# Antibody mutations against a TusA family sulfurtransferase

The target is a sulfurtransferase TusA family protein from Spirochaetales: MKRIDTSGLSCPEPVIMTKKAVKGLDGGIEVVVDNVASRENVTRFLEATGFTVERIEEGKGWLLKASRS

The starting antibody Fv, with heavy and light chains each numbered sequentially: VH: QVQLVQSGAEVKKPGSSVKVSCKASGGTYSNPIIGWVRQAPGQGLEWVGSVLILYGVPNYARKFQGRVTITADKSSNIAYMELTSLRFEDTAVYYCARLEPSYSSSYYSFRGYLADVWGQGTTVTVSS VL: QSALTQPPSASGSPGQSVTISCTGTYNDIGKYNFVSWYQQHAGKVPKLMIFEVSKRPSGVPDRFSGSKSGNTASLTVSGLQAEDEADYYCSSSLGGGIYVVFGGGTKLTVL

Computed backbone of the complex, before any changes:
């Protein structure tokens, strides 16, 4: 399971980082986000590209677990 | 307040293509998702596909895969739906709608989408 | 690309209650709480009436209510009025892909 951490980044960097990470990816991805804007924007991007996203509270932020359906 | 305004009615011949536009304006929004829904005369609502305007990322219903292309122009906040190889059965009103996430109260929940704002519809008539 | 099953028609007299059903699979209805209902008057655009099974958008009267049990969602219109005469569509969103499934629609007639 590929995992990236976007903590400390602000719009649009978390989505850009996620977009680069999913390019050519066959499997799922986990994305750490530390603010609501990143959570919503990264989730929206992943869902639009065909992932089902589960949000898990993790510390002061979230882990976004994305799998293909 | 968000408003969706669609392009005007089209009359097309079988085998041709149609491209319908949907401009989102007004209100507070970030990164809107535009869905496309069609309705043939006397029939129900049918999902066509969607686009995440900011990134131009589309998703298509399986029925339309290969014949539909959904795009966006983020600078003008316009979504487009193009349907090719038109058939008589493609005669319908084509709606765009803004998709908003459906929020669950669970921290570990998945989410769905709902269409809260609709365009006025674009009538596409396929006739010879 | 599951279809949701609705009765093709329903009817009631002014002041009565009418319930419209929407049946799908476990994945479409039972598993998630992402059922919505849309009202469409003849010649008009659809309007969102219920979301998240039972929630009403601002401006929708409380005589419109929603629920679900198992794989069947229900829209109840109480205190039926003439302007409630319309087509009603349920929908669900499935996980992933930003994908919406609609029911076939129910024509509600006010007698």
């Amino acid at each position: 399971m590929k995992r990236i951490d976007t903590s400390g980044l602000s719009c649009p960097e978390p989505v850009i980082m996620t977009k680069k990470a999913v390019k050519g990816l066959d499997g799922g991805i986990e994305v750490v986000v530390d603010n609501v804007a990143s959570r919503e924007n990264v989730t929206r991007f992943l869902e639009a590209t065909g992932f089902t996203v589960e949000r898990i509270e993790e510390g002061k932020g979230w882990l976004l677990k994305a799998s293909r359906s | 307040q968000v408003q969706l305004v669609q392009s005007g009615a089209e009359v097309k011949k079988p085998g041709s293509s149609v491209k319908v536009s949907c401009k989102a304006s007004g209100g507070t929004y970030s990164n809107p998702i535009i869905g496309w829904v069609r309705q043939a005369p006397g029939q129900g609502l049918e999902w066509v596909g969607s686009v995440l305007i900011l990134y131009g990322v589309p998703n298509y219903a399986r029925k339309f895969q290969g014949r539909v292309t959904i795009t966006a122009d983020k600078s003008s906040n316009i979504a487009y739906m193009e349907l090719t190889s038109l058939r008589f059965e493609d005669t319908a009103v084509y709606y765009c709608a803004r998709l908003e996430p459906s929020y669950s109260s669970s921290y570990y929940s998945f989410r769905g989408y709902l269409a809260d704002v609709w365009g006025q519809g674009t009538t596409v008539t396929v006739s010879s | 690309q599951s279809a949701l099953t609705q009765p093709p028609s329903a009817s009631g007299s002014p002041g009565q209650s009418v319930t419209i059903s929407c049946t799908g699979t476990y994945n479409d209805i039972g598993k998630y709480n992402f059922v919505s209902w849309y009202q469409q008057h003849a010649g008009k655009v659809p309007k969102l009436m219920i979301f998240e099974v039972s929630k009403r958008p601002s401006g929708v009267p409380d005589r419109f209510s929603g629920s679900k049990s198992g794989n069947t969602a229900s829209l109840t219109v109480s205190g039926l009025q003439a302007e409630d005469e319309a087509d009603y569509y349920c929908s669900s969103s499935l996980g992933g892909g930003i994908y919406v499934v609609f029911g076939g629609g129910t024509k509600l007639t006010v007698l």

All structures and binding outcomes here are computed predictions, and none has been measured.

## 1. Light Gly95

The first variant puts serine in place of light Gly95 in CDR-L3. The starting design, which serves as the template, has no reliable pose from which to read contacts. Will the target be bound less tightly?

Yes, less tightly, the prediction says, so glycine stays. The variant cannot be placed reliably either, leaving the loss unexplained.

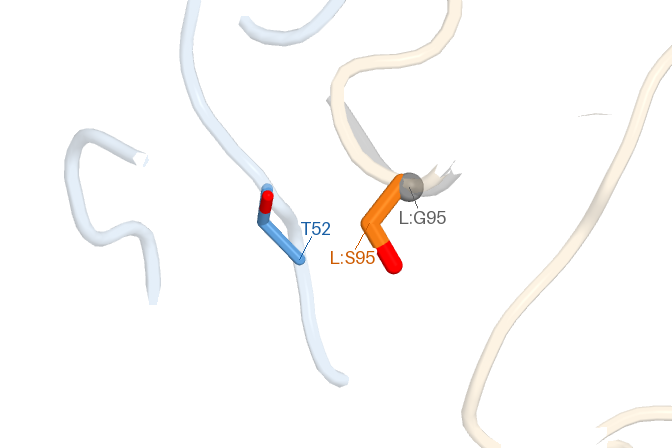
Serine in place of light Gly95 near target Thr52, with the old side chain gray, the new one orange and target residues blue. These views use one predicted model apiece and draw its polar contacts as dashes; the text follows the consensus of the predictions, so the two can differ.

## 2. Heavy Asn59

Heavy Asn59 in CDR-H2 likewise has no dependable contacts. Does a variant with threonine in place of Asn59 outperform the template at binding?

No, it is predicted to underperform and is dropped. Its pose remains too uncertain to suggest why.

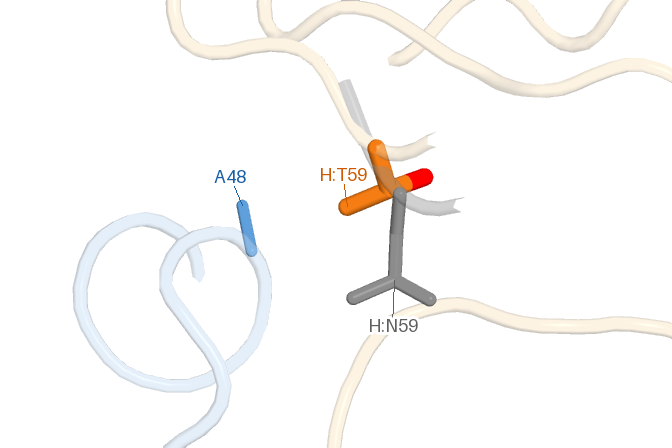
Threonine in place of heavy Asn59, shown with target Ala48.

## 3. Heavy Pro58

The contacts of neighboring heavy Pro58 are also unknown. Would asparagine in place of Pro58 make binding worse or better?

Better, as computed, and this variant becomes the template. A credible pose emerges, in which Asn58 only grazes target Ala48. So faint a contact hardly explains the gain; removing proline's backbone constraint may let CDR-H2 settle against the target.

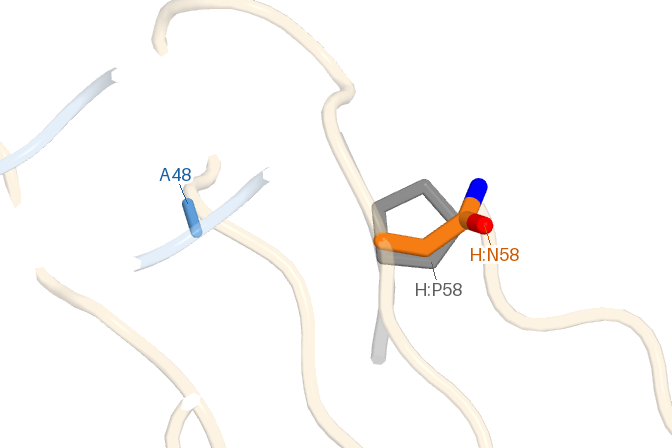
Asparagine in place of heavy Pro58, shown with target Ala48.

## 4. Light Ile98

In CDR-L3, light Ile98 rests against Glu47 and Ala48 on a target helix. Which tag fits alanine in place of Ile98: better, worse or tie?

A predicted tie, so the template keeps isoleucine. Alanine just brushes the same residues, while heavy Val57 leaves target Thr49 and heavy Arg111 nears the like-charged target Arg55. The bulk of isoleucine seems to add little here.

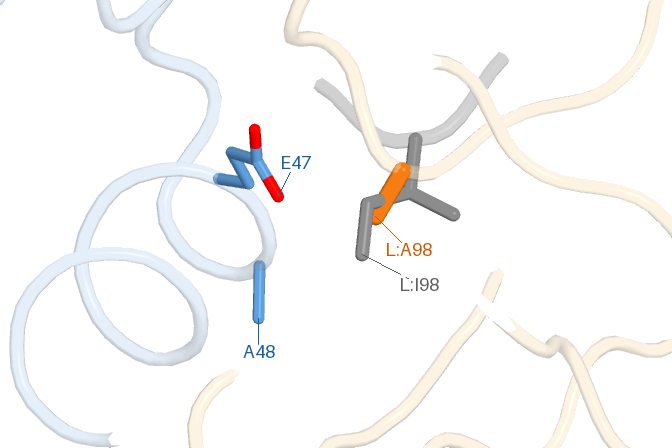
Alanine in place of light Ile98, with target Glu47 and Ala48.

## 5. Light Gly97

Light Gly97 in CDR-L3 skims target Glu47, Gly50 and Phe51. Were the binder to carry leucine in place of Gly97, how would it fare?

Likely far worse than the template, which is kept. The complex can no longer be modelled with confidence. There may be no room for leucine where the target helix ends, or the binder's loop may need glycine's flexibility.

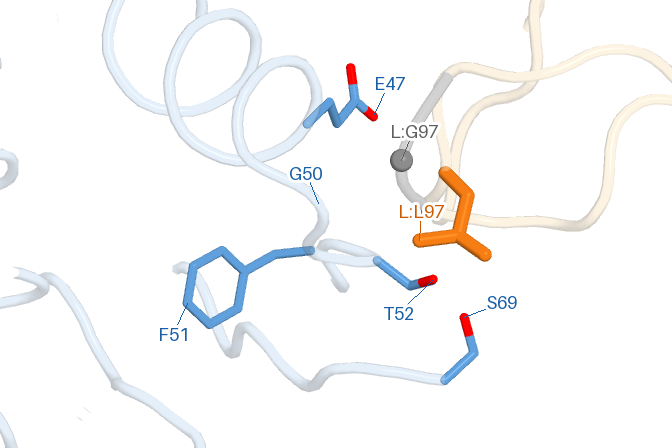
Leucine in place of light Gly97, overlaid on the template's pose with target Glu47, Gly50, Phe51 and Thr52.

## 6. Heavy Val57, Tyr108 and Ser109

This variant has serine in place of heavy Val57 in CDR-H2, plus serine in place of Tyr108 and glycine in place of Ser109 in CDR-H3. Val57 lies against target Phe45, Ala48 and Thr49, and Tyr108 grazes target Arg55. Ser109 leans on target Glu54 and hydrogen-bonds to the Arg55 backbone through its own backbone and side chain. Will the target be held less tightly?

No, more tightly by prediction, and all three mutations enter the template. Ser57 packs against target Ala48 alone. Gly109 keeps the backbone pairing with target Arg55, whose side chain now bonds to the backbones of heavy Ser108 and Gly109. Heavy Tyr107 gains contact with target Arg39, and heavy Arg111 sits near target Arg55 instead of Arg44. Smaller residues may fit CDR-H3 more closely to the target strand, but no mutation can be credited alone.

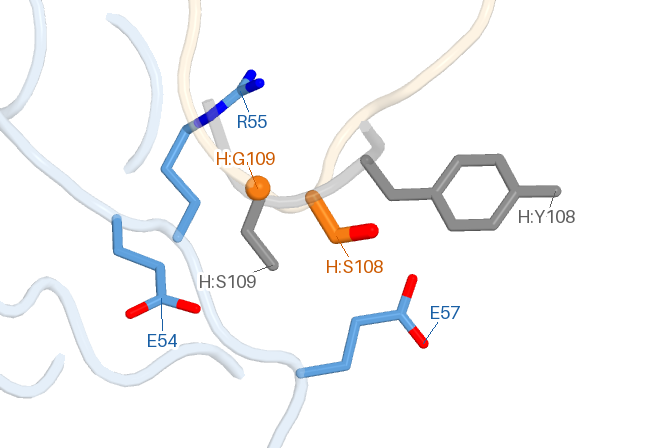
Glycine in place of heavy Ser109 and serine in place of heavy Tyr108, with target Glu54, Arg55 and Glu57.

## 7. Heavy Ser57

Heavy Ser57 now sits against target Ala48. Does a variant with threonine in place of Ser57 outperform the template?

No, it is predicted to underperform by a wide margin, so serine stays. Threonine reaches target Thr49 as well as Ala48. However, heavy Gly109 loses a hydrogen bond to target Arg55, and heavy Arg111 stops packing against target Glu47 and approaches the positive Arg44. The extra methyl group may nudge the binder enough to disturb CDR-H3.

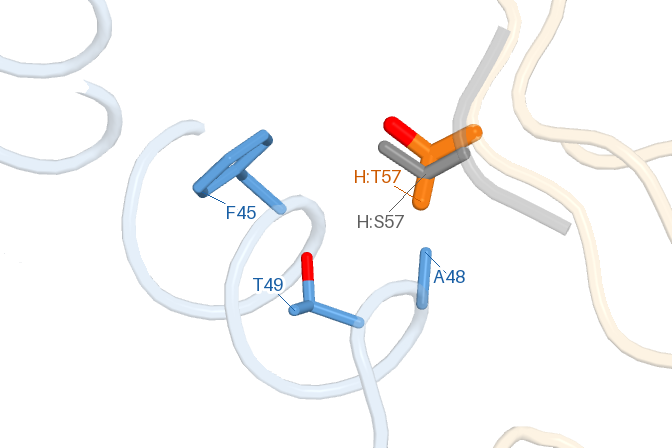
Threonine in place of heavy Ser57, with target Phe45, Ala48 and Thr49.

## 8. Heavy Ile33 and Arg111, light Gly96

Heavy Ile33 in CDR-H1 contacts target Arg44. Heavy Arg111 in CDR-H3 forms salt bridges with target Glu40 and Glu47 and lies against Thr43, Glu47 and the like-charged Arg55. Light Gly96 in CDR-L3 skims target Glu47 and Gly50 through Thr52. Would threonine in place of Ile33, glutamate in place of Arg111 and arginine in place of Gly96 together make binding worse or better?

Far worse in the prediction, and none is kept. No reliable pose remains. Putting a negative charge beside the target's glutamates is a plausible cause, though the other mutations may contribute.

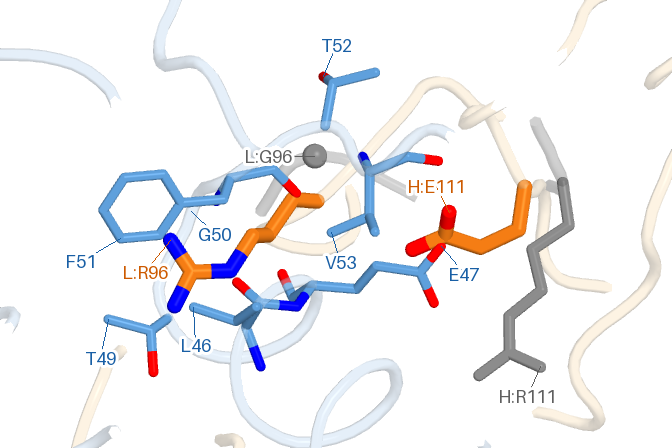
Glutamate in place of heavy Arg111 and arginine in place of light Gly96, overlaid on the template's pose with target Leu46, Glu47 and Thr49 through Val53.

## 9. Heavy Arg111

Here the only mutation is tryptophan in place of heavy Arg111, the partner of target Glu40 and Glu47. Is the result better, worse or a tie?

Much worse, as computed, so arginine stays. The pose becomes uncertain. Tryptophan offers bulk but cannot form salt bridges, which suggests, in keeping with the glutamate variant, that this acidic patch favors a long, positive side chain.

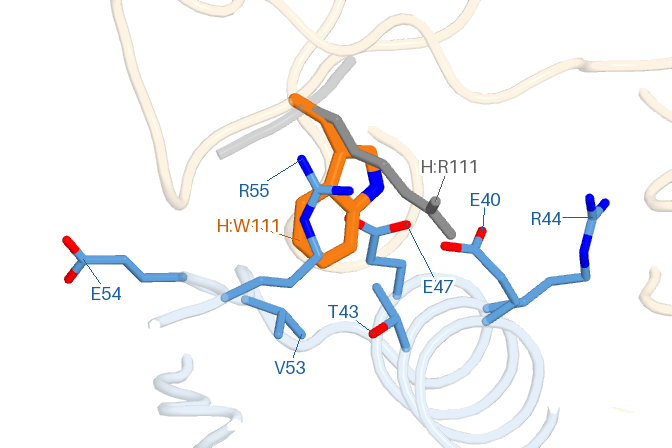
Tryptophan in place of heavy Arg111, overlaid on the template's pose with target Glu40, Thr43, Arg44, Glu47 and Arg55.

## 10. Heavy Gly109

Heavy Gly109 hydrogen-bonds through its backbone to target Arg55. How would the binder fare with aspartate in place of Gly109?

Likely far worse than the template, and glycine is retained. Aspartate might seem a natural partner for arginine, but no trustworthy pose results. Serine was accommodated earlier, so aspartate's greater size, or its charge near target Glu54, may disrupt the backbone pairing.

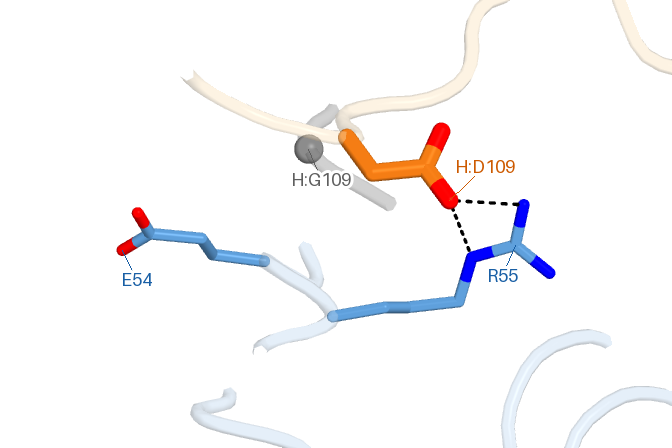
Aspartate in place of heavy Gly109, with target Glu54 and Arg55.

## 11. Heavy Tyr55

In CDR-H2, heavy Tyr55 nestles against Val15 and Phe45 on the target's helices. Will the target be bound less tightly with phenylalanine in place of Tyr55?

Yes, less tightly by prediction, and the template is unchanged. The ring keeps the same partners, so local packing does not explain the loss. Elsewhere, heavy Ser108 loses its hydrogen bond to target Arg55, heavy Tyr103 meets that arginine, and heavy Arg111 nears target Arg44. Removing the hydroxyl may shift how the binder sits.

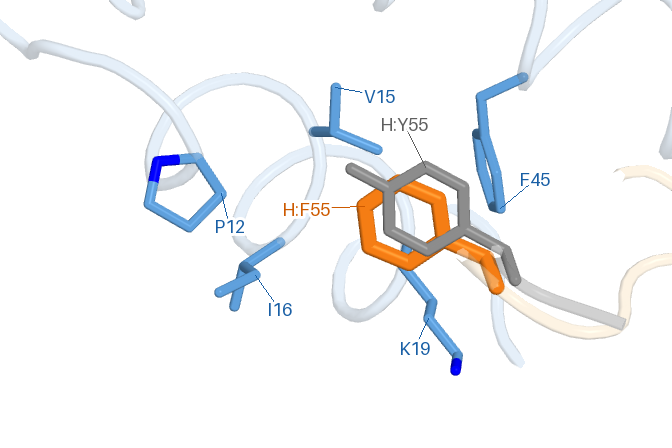
Phenylalanine in place of heavy Tyr55, with target Pro12, Val15, Ile16, Lys19 and Phe45.

## 12. Heavy Tyr55 again

The template still has heavy Tyr55 against target Val15 and Phe45. Does a variant with tryptophan in place of Tyr55 outperform it?

Yes, it is predicted to outperform, and it becomes the template. Tryptophan keeps those contacts and extends to target Pro12 and Ile16. Its larger ring system probably covers more of this hydrophobic patch than tyrosine or phenylalanine can.

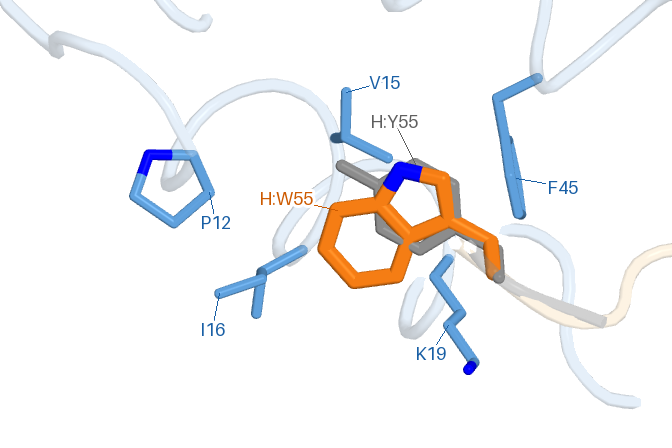
Tryptophan in place of heavy Tyr55, with target Pro12, Val15, Ile16, Lys19 and Phe45.

## 13. Heavy Ser57 again

With heavy Trp55 present, heavy Ser57 contacts target Phe45 and Ala48. Would threonine in place of Ser57 now make binding worse or better?

Worse, as modelled, so serine remains. Threonine keeps target Ala48 but trades Phe45 for Thr49. The original valine also touched Thr49, and both side chains branch close to the backbone, a shape that may fit this helix surface poorly.

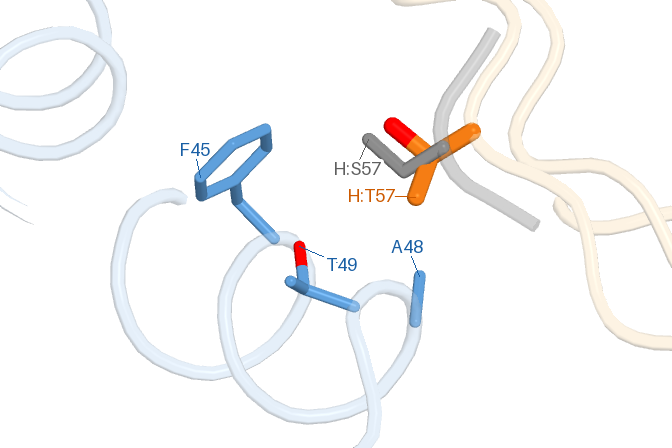
Threonine in place of heavy Ser57, beside target Phe45, Ala48 and Thr49.

## 14. Light Gly95 again

Light Gly95 now makes glancing contact with target Glu47, Phe51 and Thr52. Does valine in place of Gly95 rate as better, worse or a tie?

Far worse, by prediction, and it is discarded. Valine does pack against target Thr52, but an added contact need not help. Since serine also lost ground here, the loop may depend on a backbone shape that glycine adopts most easily.

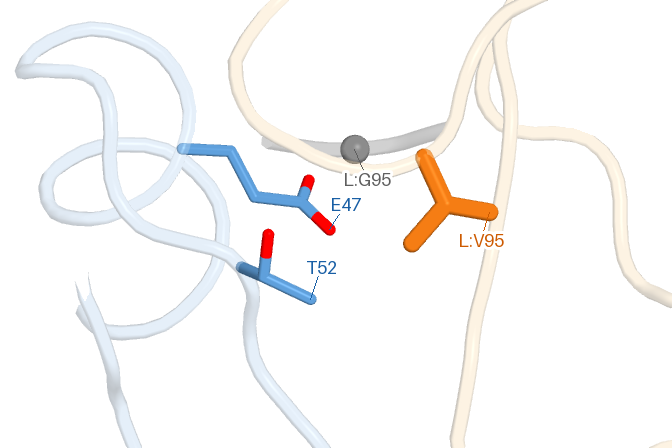
Valine in place of light Gly95, with target Glu47 and Thr52.

## 15. Heavy Tyr107

Heavy Tyr107 in CDR-H3 rests on target Arg39. Were the binder to carry glutamate in place of Tyr107, how would it fare?

Likely on par with the template, which keeps tyrosine. Glutamate contacts target Arg39 and Trp62, and its backbone hydrogen-bonds to Trp62, but it also approaches the negative target Glu57. The new contacts and the repulsion may cancel.

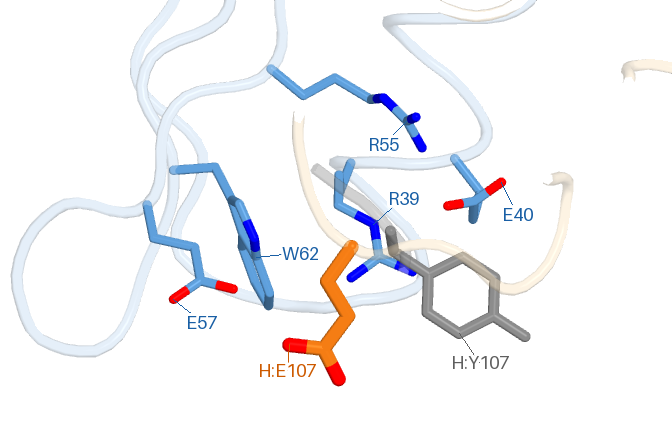
Glutamate in place of heavy Tyr107, with target Arg39, Glu57 and Trp62.

## 16. Light Ile98 again

Light Ile98 lies against target Glu47 and Ala48 and now shares a backbone hydrogen bond with Glu47. Will the target be bound less tightly with alanine in place of Ile98?

No, more tightly, according to the prediction, and alanine joins the template. It loses that hydrogen bond and touches both residues only lightly, so the contacts do not explain the gain. The same mutation tied earlier, suggesting that its value depends on the intervening heavy chain changes.

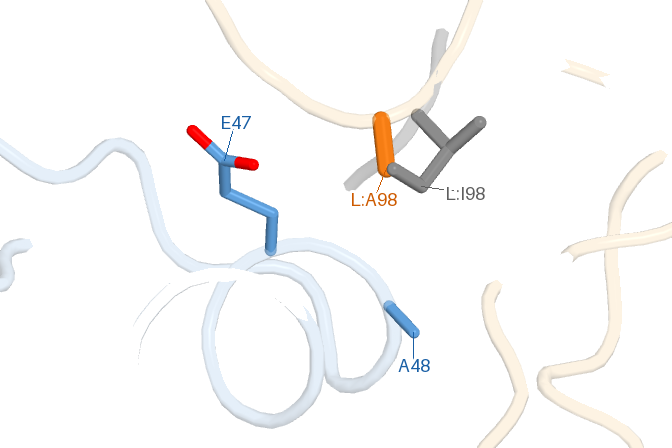
Alanine in place of light Ile98, beside target Glu47 and Ala48.

## 17. Heavy Asn31, Leu52 and Ser106

Heavy Asn31 in CDR-H1 brushes target Asn41 and Arg44, heavy Leu52 in CDR-H2 presses against target Arg44, Phe45 and Ala48, and heavy Ser106 in CDR-H3 grazes target Arg55. Does a variant with tyrosine in place of Asn31, proline in place of Leu52 and aspartate in place of Ser106 outperform the template?

No, it is predicted to underperform badly and is set aside. It has no dependable pose. Proline could remove leucine's packing and distort CDR-H2, but the effects of the three mutations cannot be separated.

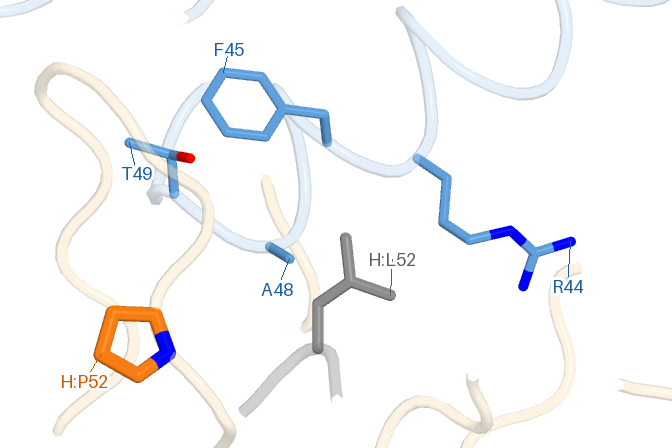
Proline in place of heavy Leu52, overlaid on the template's pose with target Arg44, Phe45, Ala48 and Thr49.

## The resulting design

The best design is variant 16, predicted to bind far better than the start, with a confidently modelled interface. Its mutations give it heavy Trp55, Ser57, Asn58, Ser108 and Gly109, and light Ala98.

Its sequence: VH: QVQLVQSGAEVKKPGSSVKVSCKASGGTYSNPIIGWVRQAPGQGLEWVGSVLILWGSNNYARKFQGRVTITADKSSNIAYMELTSLRFEDTAVYYCARLEPSYSSSYSGFRGYLADVWGQGTTVTVSS VL: QSALTQPPSASGSPGQSVTISCTGTYNDIGKYNFVSWYQQHAGKVPKLMIFEVSKRPSGVPDRFSGSKSGNTASLTVSGLQAEDEADYYCSSSLGGGAYVVFGGGTKLTVL

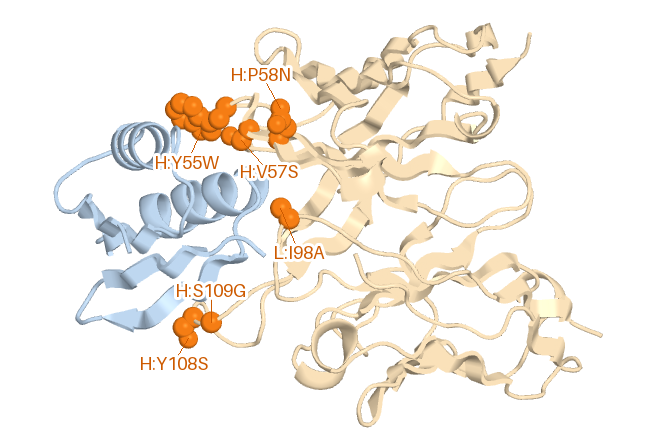
The whole final complex, with the target pale blue, the binder pale orange and side chains that differ from the start as orange spheres.

## What this target wants from a binder

On the target's helices, the predictions favor hydrophobic packing. Tryptophan at heavy 55 covers target Pro12, Val15, Ile16 and Phe45, while heavy Leu52 and Ile33 pack around target Arg44. Nearby, they favor a small serine at heavy 57 and asparagine over proline at heavy 58.

In CDR-H3, they favor arginine at heavy 111 to bridge target Glu40 and Glu47, which also accept hydrogen bonds from heavy Tyr103 and Tyr113, respectively. Along the target strand, heavy Gly109 pairs with the Arg55 backbone and heavy Phe110 lies across Thr52, Val53 and Glu54. Heavy 103, 110 and 113 are never varied, so their roles rest on the modelled structure. Heavy 107 accepts tyrosine or glutamate against target Arg39.

In CDR-L3, the predictions favor small residues: glycine at light 95 and 97 and, with the final heavy chain, alanine at 98. They argue against enlarging those glycines, replacing heavy Arg111 with an uncharged aromatic, or placing phenylalanine at heavy 55, threonine at heavy 57 or aspartate at heavy 109.